Side-chain substitutions in a minibinder against a bacterial short-chain dehydrogenase/reductase

A tyrosine on a β-strand of the target lay within reach of both a strand and a helix of the binder. The target was a bacterial oxidoreductase of the short-chain dehydrogenase/reductase family, and the binder was a 71-residue miniprotein. All structures, and every gain, loss or unchanged outcome reported here, were computed rather than measured.

Target sequence: MVALVNLAKRKFGKIDVLYNNAGIMPTATLAEDHRNEWQNMLNINVMGVLNGIPAVLPIMHEQGYGHILATDSVAGHIAYAGSAVYCGTKFAVRAIMEGLRQEELKHKIRSTIVSPGAVNTELYKSISDPKSAKDLVAAWQQTPDSALTPEDLAEAVVYAIGTPNLVSISEILIRPAGQEM

Starting binder: QKYKFDLRIIYNPEDGERIVFLNLRNPLEEILEELREFLRLTIEVWNTVSDPEEIEEKLEEIEEEFEEILN

Predicted complex (target, then binder):
């Protein structure tokens, strides 16, 4: 990661934004003990975010500004049966990004999480419990406008990037309008 | 010559790295549509394609397309 960031700095001269869009969501009850899936979610959802942050911070410190964004989730606020570990990883991302925000105030580095609800994605294919996967897909199919699109997410990210330096958006929590949870 | 923004996409499926680096060369109001489209396409690939080799190919195409526009 550090070598790739330094190569980008040499090519661009600076780095204004880092945006991380990590996530997988294998779903099962805790009693099913899908231990390899738990470890994989921790590695991808949490460590995937952490791999970029320390690599870019020295560069942004030297610049005297920067903006670090990560995709989180509604699952960073609300835990669901069958998705306990996934929710745990998203709670961890929210906590890590808040810690980053506090630590980096003196360096004028902004931090933002984008926390979407249901997104139209292949993520549901990582759900290991067939009933939970079927229930999620059925809910999305019953409501044609029940999931956010890549365009909706891109709009949120662009909006957060574009605020004046004084205005630091810490979180955009965004759902399809009909989503209950 | 008008450069709008520079980009680099980092994708590593083994480490969960799905990262975009941006260098914004113009005020956002002048690059808004291009930046939005770049992010939309990149998020779409990450969200809708499951084969890591296909993801890498599509991300490389996106990166090349926007580098040509920016140069």

In the starting model, the binder's second strand formed backbone hydrogen bonds with target Asp16, Val17, Tyr19 and Asn21. Its first strand faced the target helix bearing Leu4 and Phe12, and its first helix lay along target Pro150 to Gly162. Each trial altered the binder and was compared with the working design, the best obtained up to that point.

Trial 1. The predicted effect of p.Asp6Glu on binding, judged against the starting design, was neutral. On the binder's first strand, Asp6 had rested against target Phe12, whereas the longer Glu6 only grazed it. Hydrogen bonds from the backbones of binder Leu24 and Asn47 to target Lys14 and Glu122, respectively, also disappeared without evident cost. The substitution was not kept.

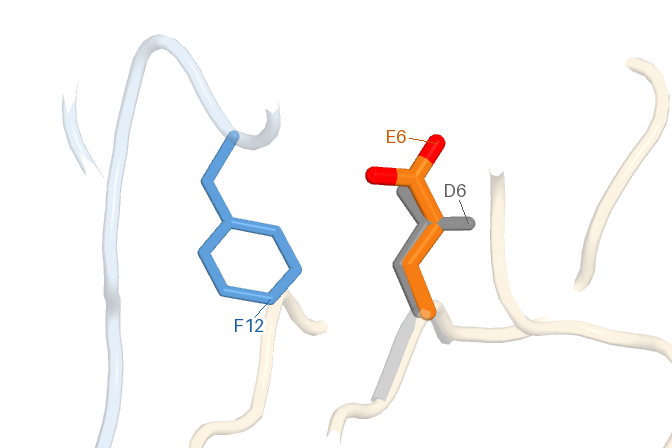
Binder p.Asp6Glu beside target Phe12, with the old side chain in gray, the new one in orange and target residues in blue. Throughout, dashed lines are the polar contacts of just the one model drawn; the text follows the consensus of the predictions, so the two can differ.

Trial 2. With p.Arg36Leu, binding was expected to increase relative to the working design. Arg36, on the binder's first helix, had formed a salt bridge with target Glu155. Leucine gave up that pairing but still touched Glu155 and added contacts with Ala154 and Val158. Covering this nonpolar patch was probably worth more than the charge pair, which must compete with water. This variant became the working design.

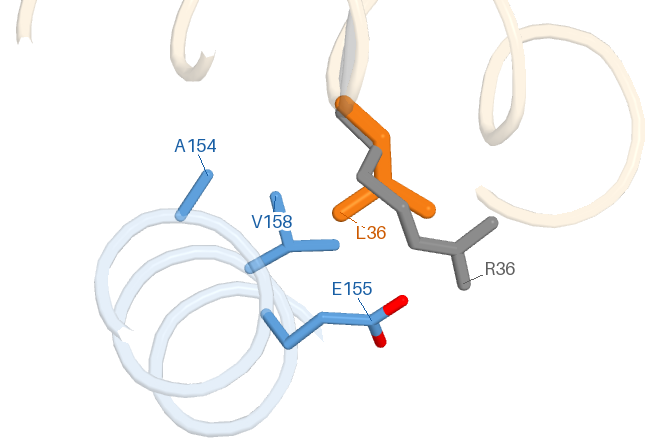
Binder p.Arg36Leu with target Ala154, Glu155 and Val158.

Trial 3. The p.Asn23Asp variant's predicted affinity, compared with that of the working design, was lower. Asn23, on the second strand, had hydrogen-bonded to target Lys14 and the backbone of Phe12. Aspartate formed a salt bridge with Lys14, but lost the bond to Phe12 and placed a negative charge near target Asp16. That repulsion may have outweighed both the salt bridge and a new contact between binder Arg8 and target Ala8. Asn23 was retained.

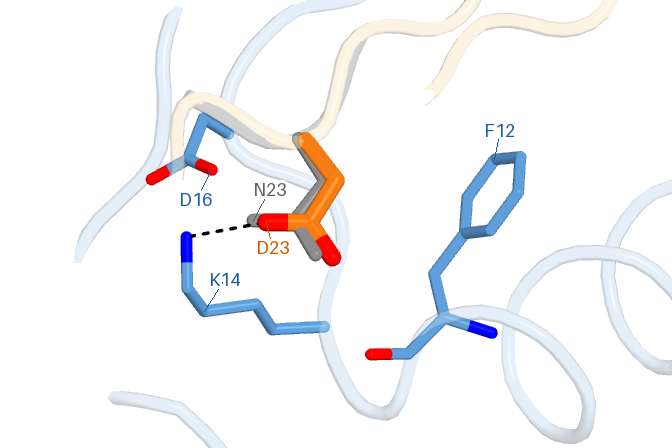
Binder p.Asn23Asp with target Phe12, Lys14 and Asp16.

Trial 4. In terms of modelled binding, the variant combining p.Asn23Val and p.Thr48Ser was essentially unchanged. Val23 stayed against target Phe12 and Lys14 without asparagine's hydrogen bonds. On the first helix, Thr48 had brushed target Asn120 and Glu122, and serine brushed only the latter. Binder Ile10 also reached target Met1. The result suggested that the hydrogen bonds at position 23 were dispensable, although the two substitutions could have offset each other. Neither was kept.

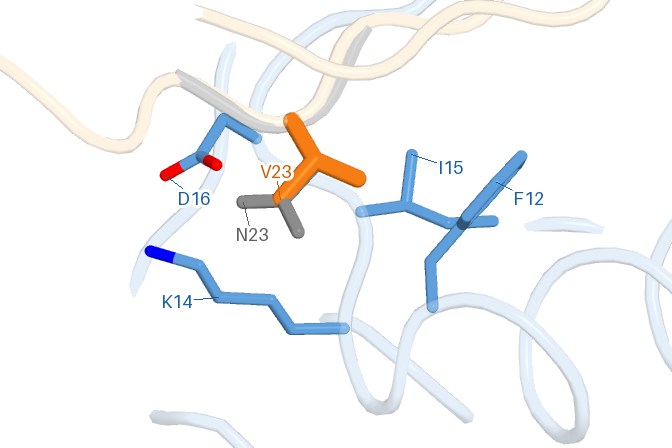
Binder p.Asn23Val with target Phe12, Lys14, Ile15 and Asp16.

Trial 5. For the binder carrying p.Ile10Thr, predicted association was strongly disfavored relative to the working design. Both side chains touched target Leu4 from the first strand, but threonine is smaller and brings a hydroxyl to a nonpolar contact. Binder Glu17 also lost its contact and hydrogen bond with target Asn51. Poorer hydrophobic packing may thus have unsettled the neighboring strand. Ile10 was retained.

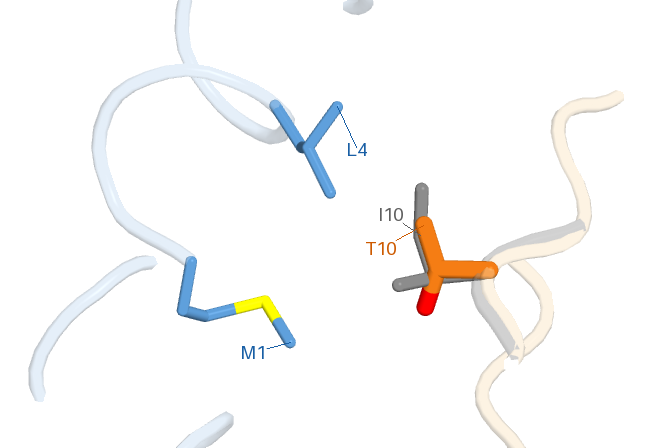
Binder p.Ile10Thr with target Met1 and Leu4.

Trial 6. The computed effect of p.Ile19Thr with p.Ile43Ala, judged against the working design, was a large reduction in binding. Ile19, on the second strand, had contacted target Met1 and Leu18, while helical Ile43 had lain against Tyr19, Pro150, Leu153 and Ala154. The variant could not be placed reliably on the target, so its contacts were unknown. Removing hydrophobic bulk at two sites was a plausible cause, but their shares could not be separated. Both isoleucines were retained.

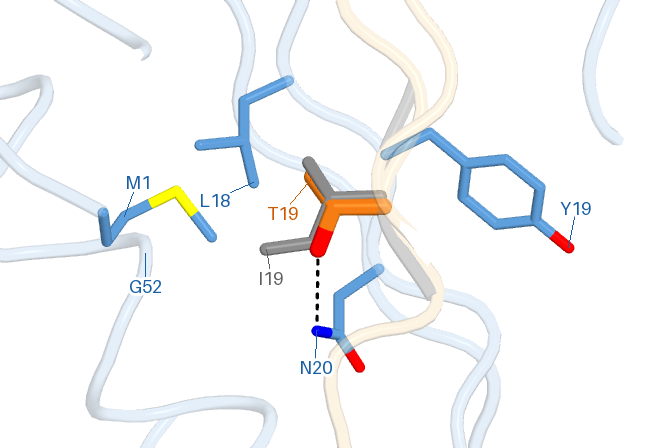
Binder p.Ile19Thr with target Met1, Leu18, Tyr19, Asn20 and Gly52.

Trial 7. With p.Ile43Phe, binding was expected to decrease relative to the working design. Phenylalanine preserved isoleucine's contacts and extended to target Asn21 and Val157, while binder Leu24 no longer rested on target Asp16. The rigid ring may have been too bulky for the space around target Tyr19, so that wider contact did not mean a better fit. The substitution was not kept.

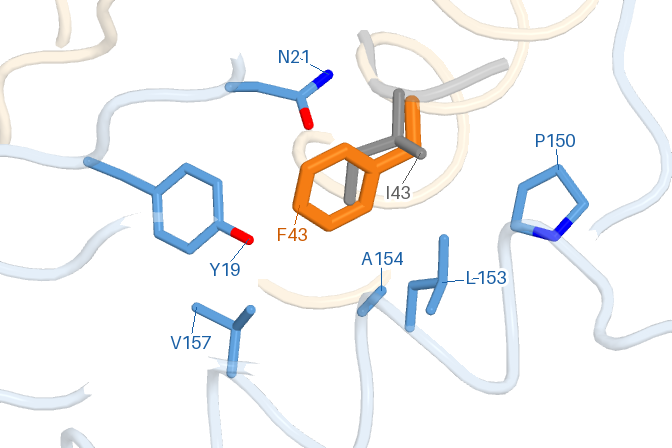
Binder p.Ile43Phe with target Tyr19, Asn21, Pro150, Leu153, Ala154 and Val157.

Trial 8. The p.Val20Ala variant's predicted affinity was much lower than that of the working design. The backbone hydrogen bond from this second-strand position to target Tyr19 persisted. Binder Trp46 gained a contact with Tyr19 and Asn47 a hydrogen bond to target Asn21, while the backbone of binder Asp15 lost its bond to target Asn51. These changes did not readily explain so large a drop, but alanine favors β-structure less than valine and may have weakened the pairing strand. Val20 was retained.

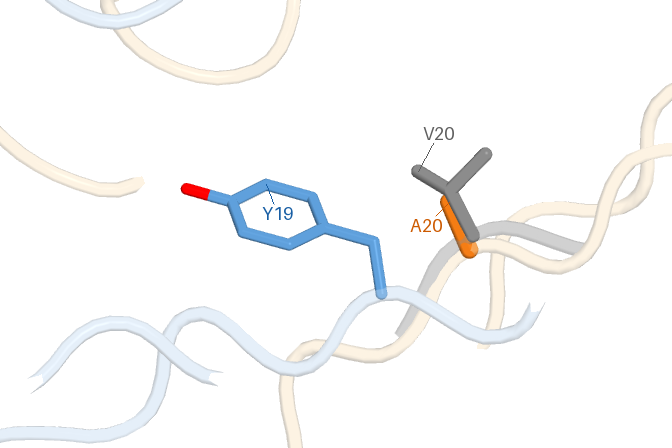
Binder p.Val20Ala with target Tyr19.

Trial 9. In terms of modelled binding, the p.Arg18Gln variant was severely impaired. Glutamine, also on the second strand, kept arginine's side-chain contact and backbone hydrogen bond with target Asn21. Binder Phe21 gained a contact with target Val56, and the bond between binder Leu24 and target Lys14 was lost, as had been tolerated in trial 1. The contacts therefore left the result unexplained. Arg18 was retained.

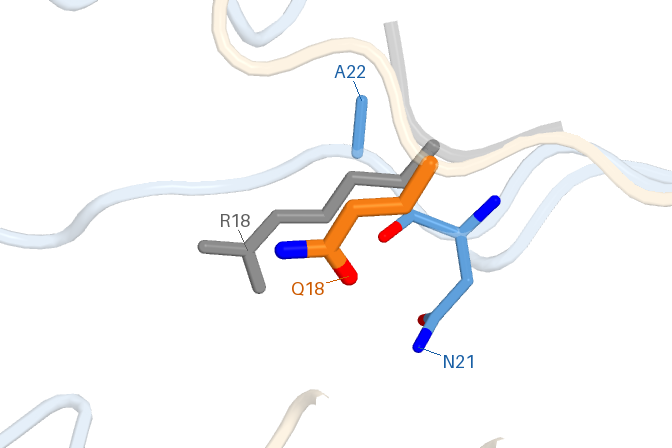
Binder p.Arg18Gln with target Asn21 and Ala22.

Trial 10. For the binder carrying p.Leu22Tyr, predicted association was strongly disfavored relative to the working design. Leu22, on the second strand, had lain against target Val17 and made backbone hydrogen bonds with Asp16 and Val17. Tyrosine instead met Ala8, Phe12 and Ile15 as the binder shifted. Binder Glu17 left target Met1 and Asn51 and bonded to the backbone of Asn21. The larger side chain apparently did not fit the original strand pairing, and it was not kept.

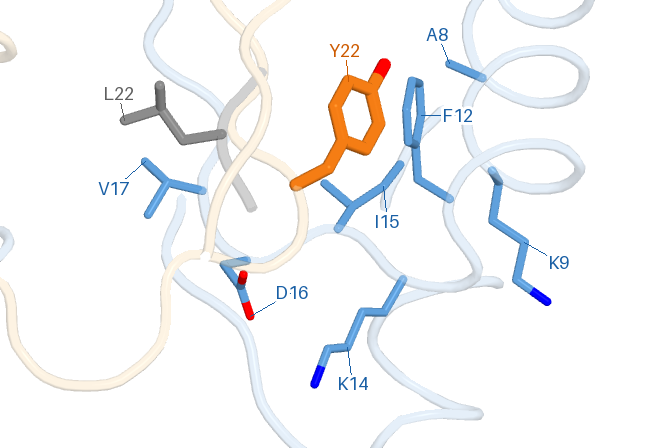
Binder p.Leu22Tyr with target Ala8, Lys9, Phe12, Lys14, Ile15, Asp16 and Val17.

Trial 11. The predicted effect of p.Leu7Phe on binding, judged against the working design, was an improvement. Both side chains, on the first strand, made only marginal contact with target Phe12. Binder Leu24 lost its backbone bond to target Lys14, and binder Glu67 its salt bridge with target Lys11. The interface did not account for the gain, which might instead have reflected better packing within the binder. This variant, which also carried Leu36, became the working design.

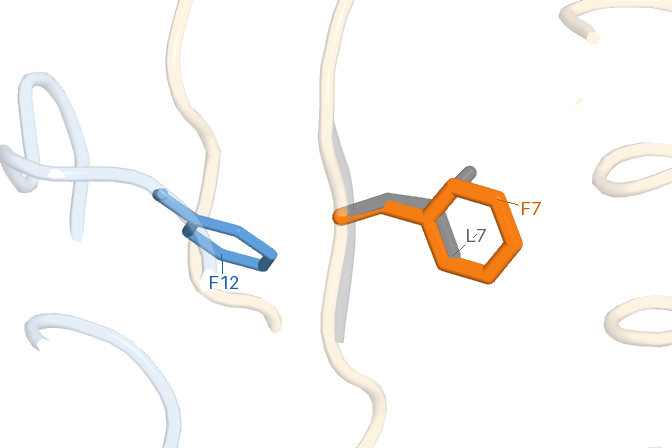
Binder p.Leu7Phe with target Phe12.

Trial 12. With p.Leu22Arg, binding was expected to decrease sharply relative to the working design. The backbone bonds to target Asp16 and Val17 gave way to contacts with Phe12, Lys14 and Ile15. The binder shifted again, and its Glu17 moved from target Met1 and Asn51 to the backbone of Asn21. That a charged and an aromatic replacement behaved alike suggested a need for a compact aliphatic side chain here. Leu22 was retained.

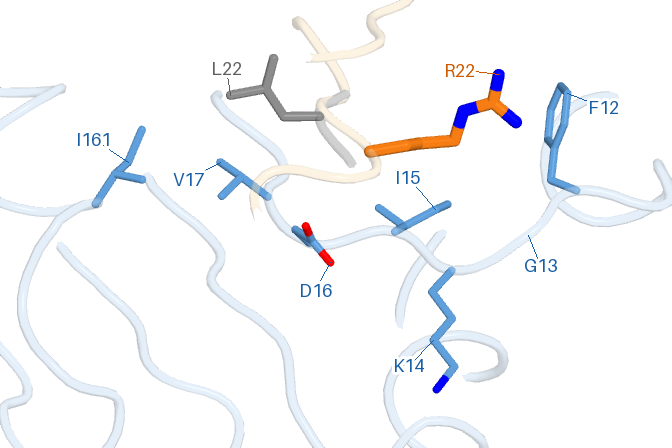
Binder p.Leu22Arg with target Phe12, Gly13, Lys14, Ile15, Asp16, Val17 and Ile161.

Trial 13. The p.Arg40Met variant's predicted affinity was about the same as that of the working design. Methionine, like arginine, reached from the first helix to target Pro150 and Glu151, suggesting that a long side chain sufficed without a positive charge. Binder Asn47 lost its backbone bonds to target Thr121 and Glu122 with no net penalty. The substitution was not kept.

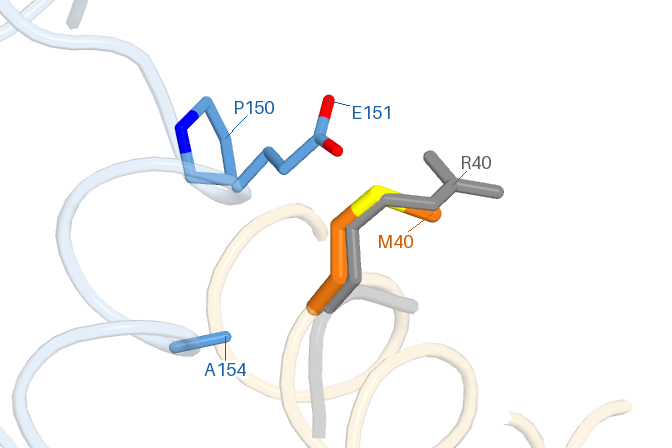
Binder p.Arg40Met with target Pro150, Glu151 and Ala154.

Trial 14. In terms of modelled binding, the p.Phe7Tyr variant was essentially unchanged. Tyrosine was as peripheral to target Phe12 as phenylalanine had been, and binder Leu28 lost its contact with target Gly162. Either aromatic ring seemed acceptable, with no benefit from the hydroxyl. Phe7 was retained.

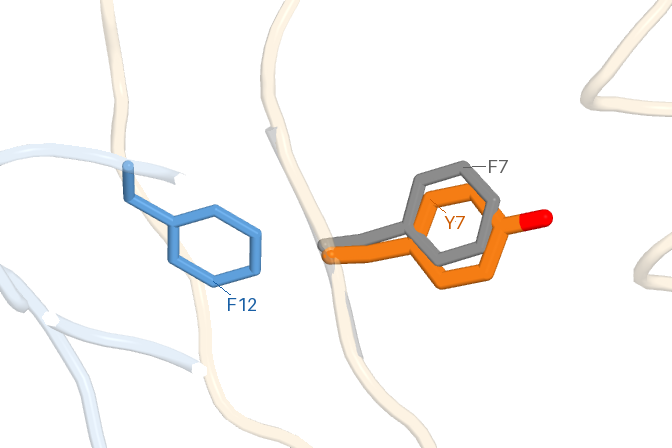
Binder p.Phe7Tyr with target Phe12.

Trial 15. For the binder carrying p.Glu17Asp, predicted association was on par with the working design. The shorter second-strand side chain lay less closely against target Asn51, but still hydrogen-bonded to it and touched Met1. Either carboxylate could apparently serve the Asn51 amide. Glu17 was retained.

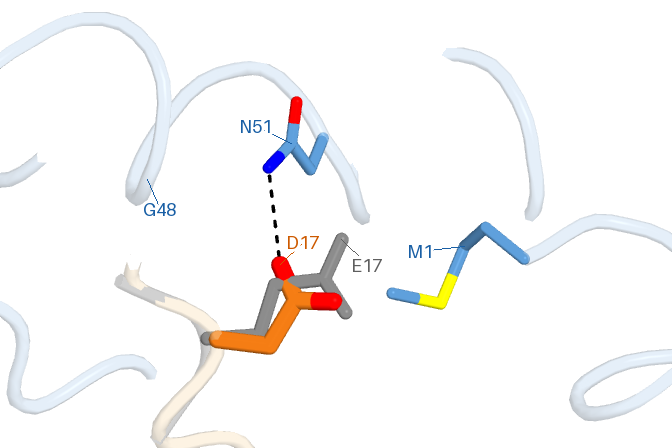
Binder p.Glu17Asp with target Met1, Gly48 and Asn51.

Trial 16. The computed effect of p.Phe21Val on binding, judged against the working design, was neutral. Phe21 had extended from the second strand to target Val5, Ile15 and Leu18, of which valine reached only Ile15. Binder Ile10 gained a contact with target Met1, and binder Arg8 left target Phe12. This hydrophobic patch did not appear to require an aromatic ring. The substitution was not kept.

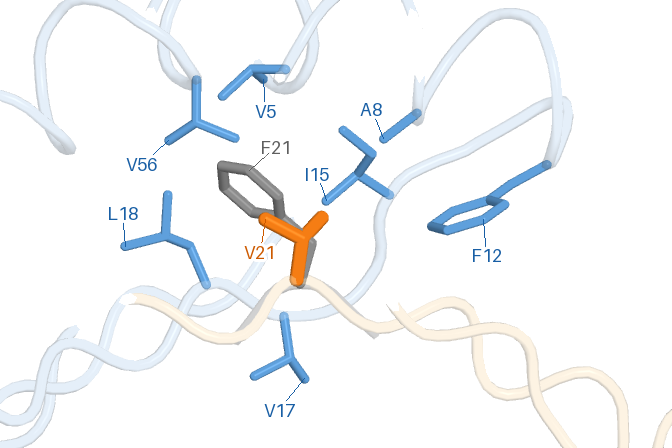
Binder p.Phe21Val with target Val5, Ala8, Phe12, Ile15, Val17, Leu18 and Val56.

Trial 17. With p.Phe21Leu and p.Asn23Arg together, binding was expected to increase relative to the working design. Leu21 preserved the contacts with target Val5, Ile15 and Leu18. Arg23 still lay against Phe12 and Lys14 and hydrogen-bonded to the Phe12 backbone, though not to Lys14. Binder Arg25 also bonded to that backbone, binder Ile10 and Val20 gained contacts with target Met1 and Tyr19, respectively, and binder Arg8 left Phe12. Leucine may have allowed a closer fit, and arginine may have suited the vicinity of target Asp16, but neither was tested alone. Both entered the working design.

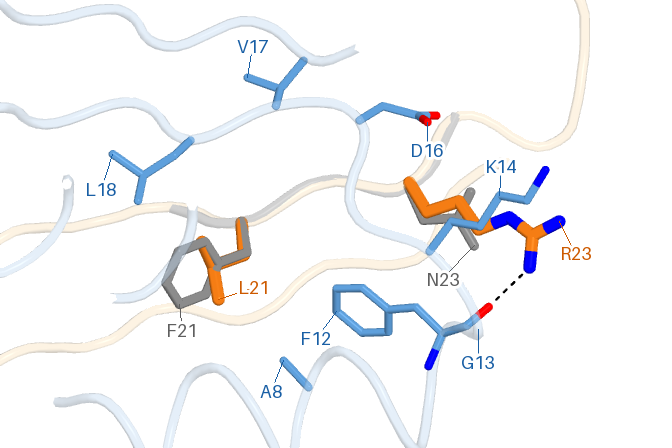
Binder p.Phe21Leu and p.Asn23Arg with target Ala8, Phe12, Gly13, Lys14, Asp16, Val17 and Leu18.

Trial 18. The p.Asp15Thr variant's predicted affinity was about level with that of the working design. From a binder loop, Asp15 had lightly touched target Asn43, Met47, Gly48 and Asn51, and threonine did likewise except at Met47. The charge seemed unimportant at so peripheral a position. Asp15 was retained.

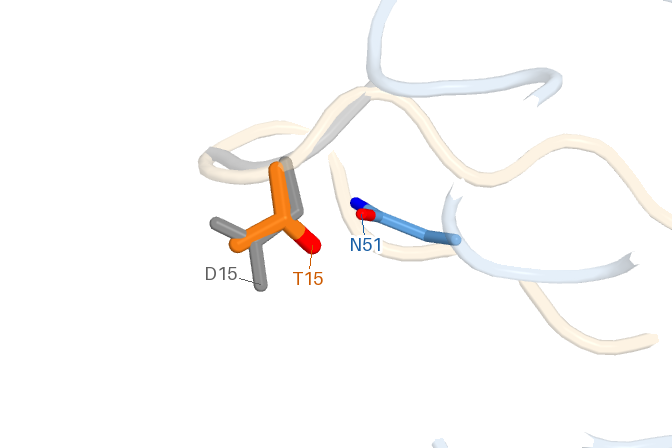
Binder p.Asp15Thr with target Asn51.

The best design overall came from trial 17 and carried p.Leu7Phe, p.Phe21Leu, p.Asn23Arg and p.Arg36Leu. It was predicted to bind far better than the starting design, and its interface was modelled with confidence.

Final binder: QKYKFDFRIIYNPEDGERIVLLRLRNPLEEILEELLEFLRLTIEVWNTVSDPEEIEEKLEEIEEEFEEILN

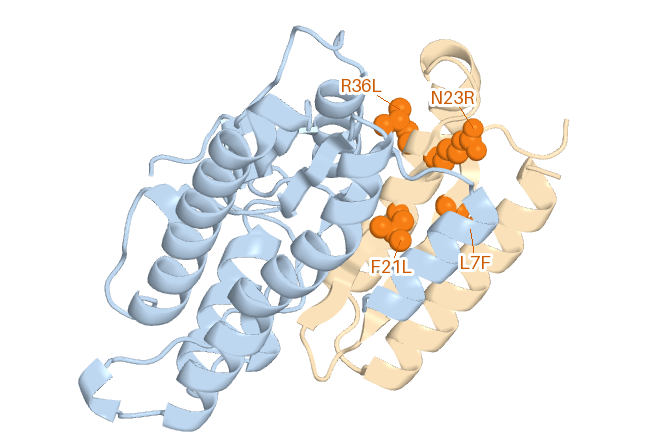
The final complex, with the target in pale blue, the binder in pale orange and side chains that differ from the start as orange spheres.

The predictions favored a binder whose second strand paired with target Asp16 to Asn21, with Arg18, Val20 and Leu22 preserved. Around that strand they favored aliphatic side chains: Ile10 against target Met1 and Leu4, Leu21 against Val5, Ile15 and Leu18, Leu36 against Ala154 and Val158, and Ile43 against Tyr19 and Pro150. Ile19 also appeared worth keeping, although it was changed only together with Ile43. An aromatic residue was preferred at binder position 7, and Arg23 was favored in combination with Leu21. Binder positions 6, 15, 17 and 40 tolerated the replacements tried.

The predictions argued against a negative charge at binder position 23 near target Asp16, larger side chains at positions 22 and 43, and smaller or more polar ones at positions 10 and 20. Overall, they favored intact strand pairing and well-fitted nonpolar side chains over salt bridges or added bulk.